# Designing a minibinder for a Toprim domain-containing protein from unclassified Candidatus Bathyarchaeota

Target sequence: MGVPIIVEGVNDLKALSKLNVRGDIILAKASGKTLLGLLREIEGRSKPEVILLLDFDRRGREWTRLLVENLERDRIKPNITYWRELRNLAGREVKDIEGLSTCVETLKRRVKRA

Starting binder: EEEEEEEEEEEVEEALKLGKKYITNRQVKILFVVAILNYKVNNRKESLKKLKEKLKESAKKEESAVAKAILEEFEEAEQ

The two are predicted to dock like this:
């Protein structure tokens, strides 16, 4: 498996699948999972880098900062490049990856009609 | 190894810059960033290079051609 991707929940996992993103996807907010438990899962992948794709709202930004701080301490590169780019493109109406997948599905239908 | 990793990051950064330069439609920009993410996750450097070339070619045409080129890359990768 390649670089792990951290998303918030199962709906984000499903949205990535709709966007044809296949890979090692770790859910940050599973029932009963703690920050320590999540960090252990990430460390268990034995990868030097992880991609963070949490929600774009205030809560997701706070979680992103928290994960970045802990991953850097553990010498795992927290890649927020795609989170930052997608957040900037999302606008105020789209708060997560699921909303982005809806935008892309709409575009696909327009292109195929043309 | 470190040289190869640094080269990959440069390829991603260049691709993101090209998207900002040649793509104006927000939904197409989102699709393009997702395509780059997919290639990064699956370590498909040659596909990323092909995507960049398709973007440059399509940018001489209409925005719909850019979106179509990106979607074709996704469909081929899935198949």
């Amino acid at each position: 498996m390649g670089v792990p991707i951290i998303v918030e929940g199962v709906n984000d996992l499903k949205a990535l699948s709709k966007l044809n993103v296949r890979g090692d996807i770790i859910l940050a907010k599973a029932s009963g999972k703690t920050l320590l438990g999540l960090l252990r899962e990430i460390e268990g992948r034995s990868k030097p880098e992880v991609i963070l794709l949490l929600d774009f709202d205030r809560r997701g930004r706070e979680w992103t900062r928290l994960l970045v701080e802990n991953l850097e301490r553990d010498r795992i590169k927290p890649n927020i490049t795609y989170w930052r780019e997608l957040r900037n493109l999302a606008g105020r109406e789209v708060k997560d990856i699921e909303g982005l997948s809806t935008c892309v599905e709409t575009l696909k239908r327009r292109v195929k009609r043309a | 190894e470190e040289e190869e990793e640094e080269e990959e990051e440069e390829e991603v950064e260049e691709a993101l810059k090209l998207g900002k330069k040649y793509i104006t439609n927000r939904q197409v920009k989102i699709l393009f960033v997702v395509a780059i993410l997919n290639y990064k996750v699956n370590n498909r450097k040659e596909s990323l290079k092909k995507l960049k070339e398709k973007l440059k070619e399509s940018a001489k045409k209409e925005e719909s051609a850019v979106a179509k080129a990106i979607l074709e890359e996704f469909e081929e990768a899935e198949q």

All structures here are modelled, and their effects on binding are predicted rather than measured.

## The central helix and its neighbours

Q: Is the predicted effect of the binder mutations E9R, L37N and N42K positive, negative or null?

A: Strongly negative, with no reliable bound structure. In the starting design, Glu9 forms a salt bridge with target Lys77, Leu37 packs against target Val21, Ile51 and Tyr82, and Asn42 grazes target Arg22. Polar asparagine in a hydrophobic patch and new positive charges near basic residues are all plausible causes.

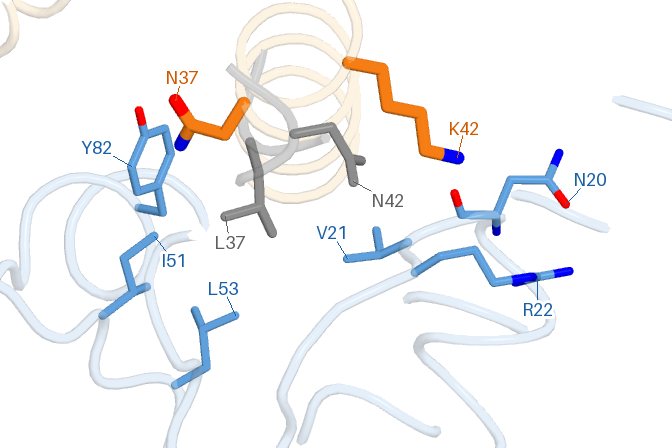
L37N and N42K, overlaid on the earlier pose near target Val21, Arg22, Ile51 and Tyr82, with old side chains gray, new ones orange and target residues blue. Throughout, dashed lines are the polar contacts of just the one model drawn; the text goes by what most predictions agree on, which may be fewer bonds.

Q: Are Q27N and F74Y expected to enhance or reduce affinity?

A: Neither, so the start remains the incumbent, the best design so far. On helix 4, Tyr74 hydrogen-bonds to the backbone of target Leu19 and Asn20, which phenylalanine only brushed. On the central helix 2, Asn27 adds contact with target Cys103 but loses glutamine's hydrogen bond to target Arg110. Gains and losses may cancel.

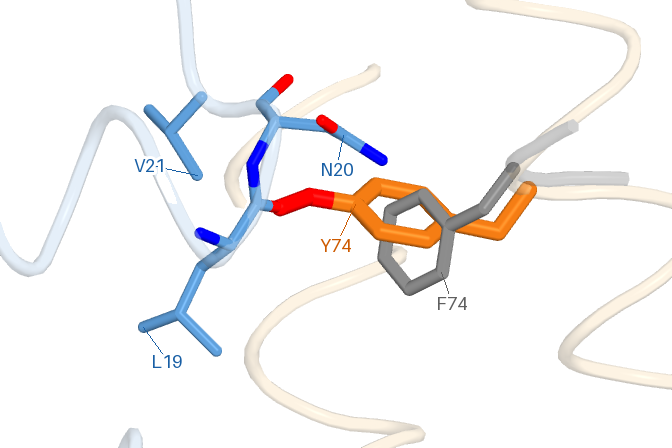
F74Y beside target Leu19, Asn20 and Val21.

Q: Are E5R, Q27K, V66Q and E78K predicted to be deleterious?

A: No, they are advantageous, and all four enter the incumbent. Arg5 gains contact with target Pro48. Lys27 only skims target Leu107 and its neighbours, Lys78 keeps contact with target Asn20 but loses a hydrogen bond, and position 66 stays off the interface. These contacts hardly explain the gain.

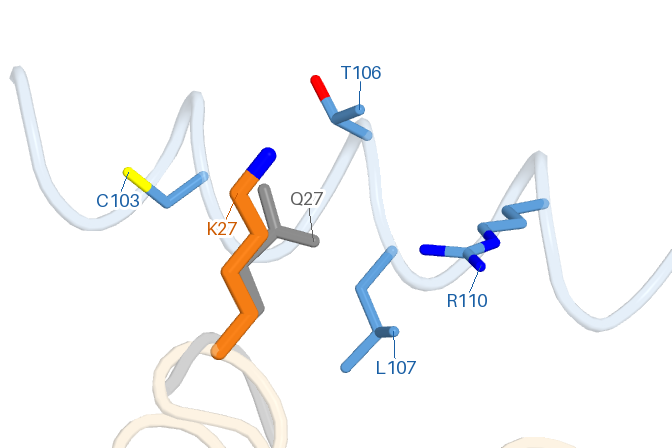
Q27K near target Cys103, Thr106, Leu107 and Arg110.

Q: How do E9I, R26K, I30V and V33A alter the modelled interaction?

A: They greatly diminish it. Ile9 and Lys26 lose salt bridges to target Lys77 and Glu93, respectively. Val30 no longer reaches target Leu89, nor Ala33 target Glu85. The smaller side chains probably leave the interface underfilled, though the lost charge pairs may also matter.

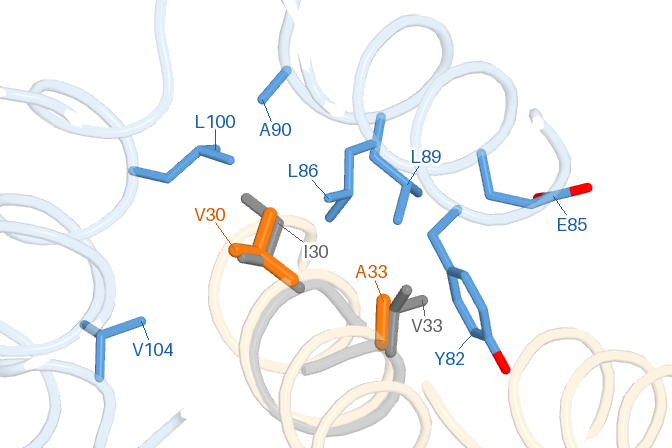
I30V and V33A facing target Glu85, Leu86, Leu89 and Leu100.

## Around target Tyr82 and Glu85

Q: Suppose I order the L16V, I36G variant. Is it predicted to bind better or worse than the incumbent?

A: Much worse. Val16, on helix 1, keeps leucine's contact with target Glu85 and adds target Tyr82, but Gly36 gives up most of isoleucine's packing on that ring. Glycine may also destabilize the central helix.

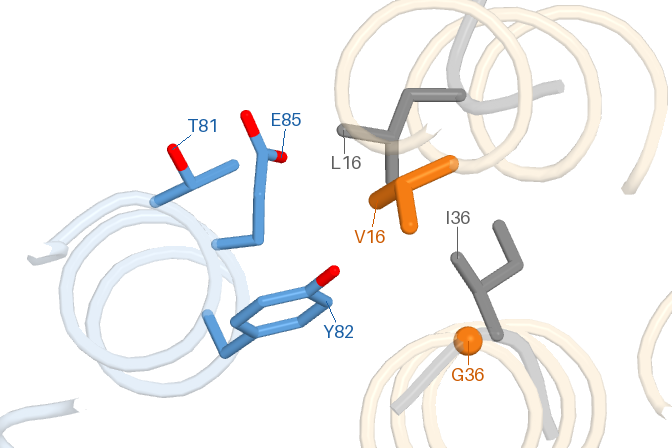
L16V and I36G near target Thr81, Tyr82 and Glu85.

Q: With L37Y, V41G and N43G, is the binder expected to hold the target as well as before?

A: No, less well. Tyr37 keeps leucine's partners and adds target Ile5, while Gly41 loses valine's packing on Ile5. Loop position 43 makes no lasting contact either way. Crowding by tyrosine or flexibility from the glycines could be responsible.

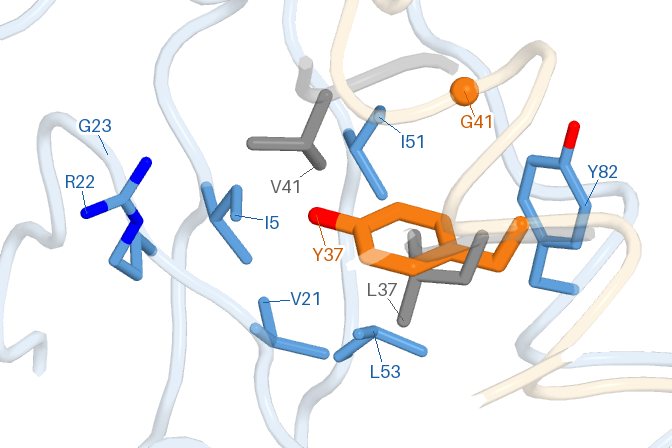
L37Y and V41G near target Ile5, Val21, Ile51 and Tyr82.

## The flanking helices and the core

Q: Is the computed effect of E9D, E13F and E75Q positive, negative or null?

A: Null, and the incumbent stays. Asp9 preserves the salt bridge with target Lys77. Phe13 rests on target Thr81, which glutamate only grazed, while uncharged Gln75 loses a salt bridge with target Lys108. The new packing may offset that loss.

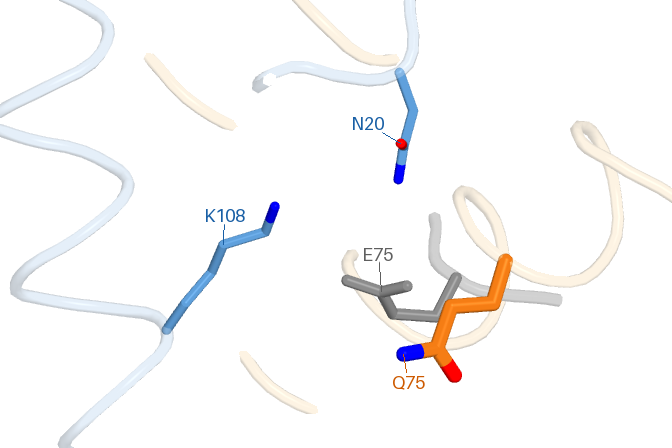
E75Q near target Asn20 and Lys108.

Q: Should we expect K20R, I30L and F74Y to enhance or reduce affinity?

A: To reduce it. Arg20 keeps the salt bridge with target Glu85, Leu30 adds target Ala90 to its partners, and Tyr74 again hydrogen-bonds to the backbone of target Leu19. The contacts do not explain the drop. Since F74Y appeared in a neutral step, suspicion leans toward the other two.

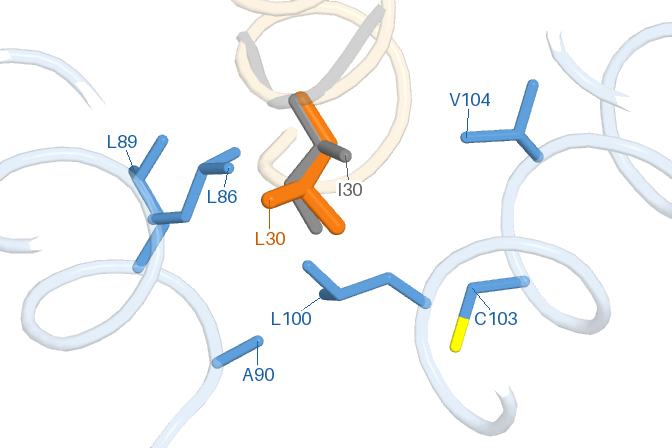
I30L among target Leu86, Leu89, Ala90 and Leu100.

Q: Are V33P, K40T and L71V deleterious to predicted binding?

A: Yes. Pro33 loses contact with target Glu85, and proline, lacking a backbone NH, may distort the helix. Thr40 trades lysine's salt bridge with target Glu49 for a hydrogen bond to target Tyr82. Val71 keeps leucine's contacts with target Lys108 and Val111, making it the less obvious suspect.

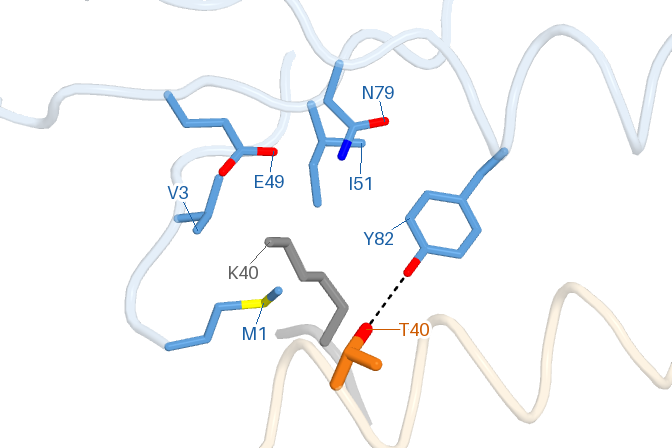
K40T near target Glu49, Ile51 and Tyr82.

Q: What do R5A, L16G and E63K do to the modelled interaction?

A: They weaken it sharply. Ala5 loses target Pro48, Gly16 loses target Glu85, and Lys63 loses glutamate's light touch on target Arg110. Both mutations tried at 16 shrink leucine and belong to much poorer variants, suggesting that its bulk matters, though neither comes alone.

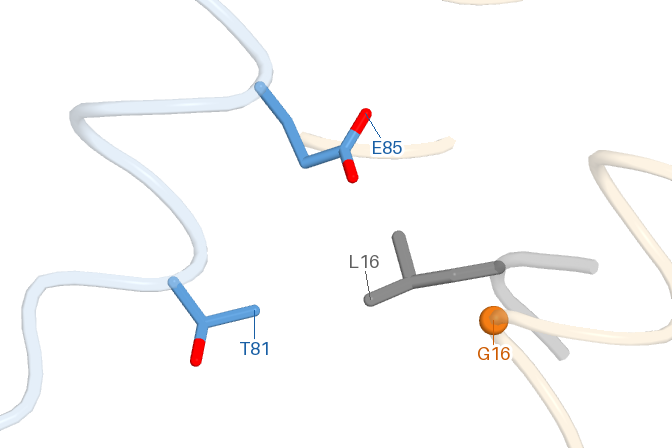
L16G opposite target Thr81 and Glu85.

## Along the central helix

Q: If I order the V34I, N38A variant, should I expect better or worse binding?

A: Better, and both mutations join the incumbent. The partners are unchanged: position 34 lies against target Leu19, and 38 against target Val21. Isoleucine's extra carbon may fill space, while alanine favors a helix and removes a polar amide from a nonpolar contact. Either or both could account for the gain.

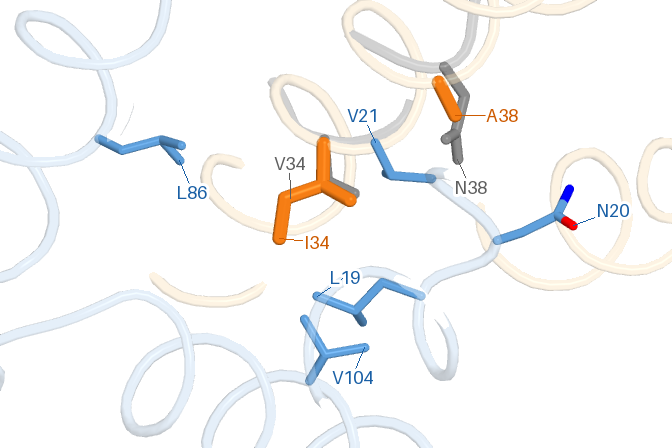
V34I and N38A near target Leu19, Val21 and Leu86.

Q: Does the E9D, V33R variant still hold the target as well in the model?

A: No, it holds less well. Asp9 loses the salt bridge with target Lys77 this time. Arg33 keeps valine's contacts, adds target Leu89 and forms a salt bridge with target Glu85. Placing a long, charged side chain among leucines may cost more than that bridge returns.

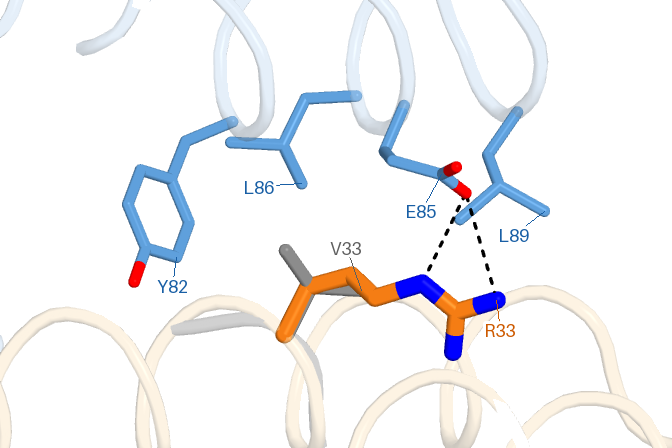
V33R near target Glu85, Leu86 and Leu89.

Q: Is the predicted effect of V12M, L37Y, A67M and L71E positive, negative or null?

A: Strongly negative, and no dependable pose emerges. In the incumbent, Val12 and Leu37 both meet target Tyr82, Ala67 grazes target Leu107 and Val111, and Leu71 packs on target Lys108 and Val111. Three larger side chains may crowd the interface, while glutamate replaces a hydrophobic contact with a charge.

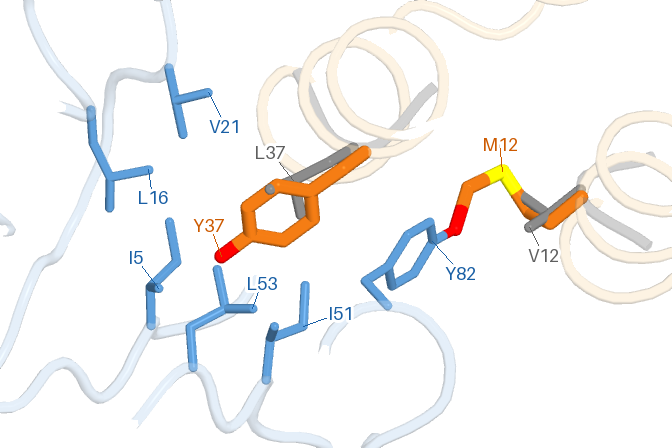
L37Y and V12M near target Val21, Ile51 and Tyr82.

## The rim of the interface

Q: Are I36F and K78Q expected to be affinity-enhancing or affinity-reducing?

A: Strongly reducing. Phe36 only brushes target Tyr82, as isoleucine now does. Gln78 keeps contact with target Asn20 and removes a like charge near target Lys108, although binder Glu75 loses its salt bridge to that lysine. So large a drop is hard to read from these contacts.

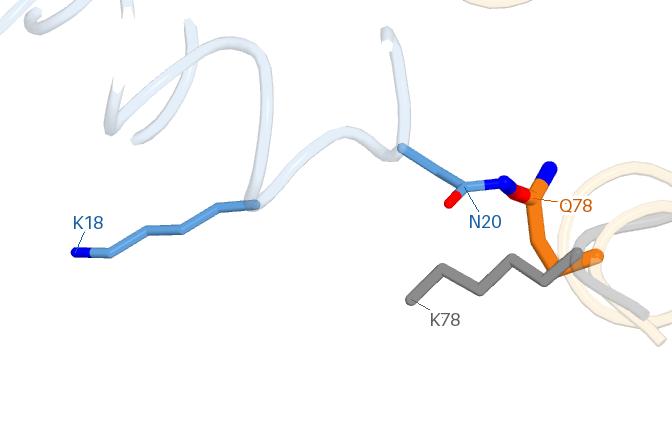
K78Q beside target Lys18 and Asn20.

Q: Do the predictions make E4K, E8I and S64L deleterious?

A: No, they are advantageous, and all three are carried forward. Positions 4 and 8 stay clear of the target. Leu64 packs against target Arg110 and Val111, where serine had no lasting contact, plausibly extending the hydrophobic surface of helix 4. Binder Val41 and Asn42 also gain hydrogen bonds to the backbone of target Val3 and Arg22, respectively, so Leu64 cannot take sole credit.

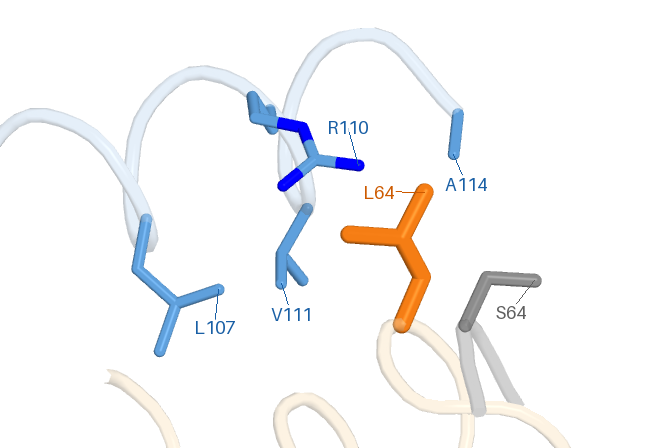
S64L near target Leu107, Arg110, Val111 and Ala114.

Q: How do V41A and N42E change the computed interaction?

A: They leave it about the same, so the incumbent stays. Ala41 retains packing on target Ile5 and the backbone hydrogen bond with target Val3, which needs no particular side chain. Glu42 rests against target Arg22 in place of asparagine's hydrogen bond.

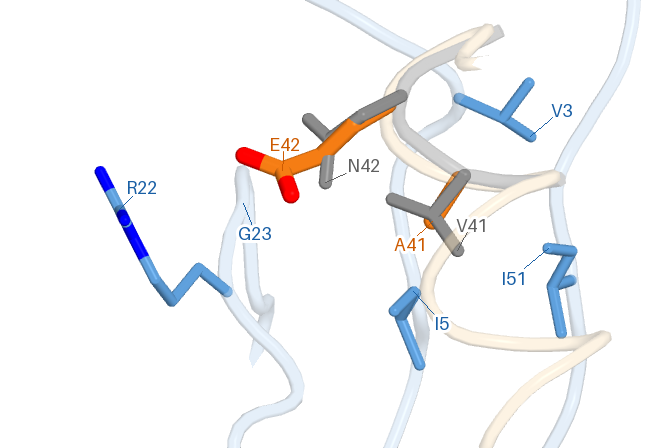
V41A and N42E near target Val3, Ile5 and Arg22.

## The whole interface

The best design carries E4K, E5R, E8I, Q27K, V34I, N38A, S64L, V66Q and E78K. It has a confidently modelled interface and is predicted to bind far better than the start.

Final binder: EEEKREEIEEEVEEALKLGKKYITNRKVKILFVIAILAYKVNNRKESLKKLKEKLKESAKKEELAQAKAILEEFEEAKQ

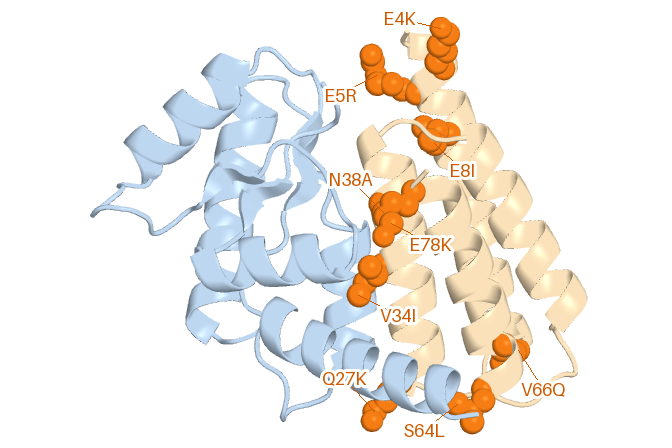
The final complex, with the target pale blue, the binder pale orange and side chains that differ from the start as orange spheres.

## What the target wants

The predictions favor a closely fitted aliphatic face on the binder's central helix: Ile30 against target Leu89 and Leu100, Val33 against target Leu86, Ile34 against target Leu19, and Leu37 among target Val21, Ile51 and Tyr82. Small Ala38 suits target Val21, and position 41 accepts valine or alanine.

On the flanks, they favor binder Leu64, Ala67 and Leu71 over target Leu107 and Val111, with Leu16 and Ile36 retained. Binder Lys20, Lys40 and Glu63 supply salt bridges to target Glu85, Glu49 and Arg110, respectively.

They disfavor glycine or proline within the helices, polar or aromatic replacements for Leu37, and shrinking or charging Val33. Because every step combines mutations, these preferences are inferences, and extra contacts alone do not ensure better predicted binding.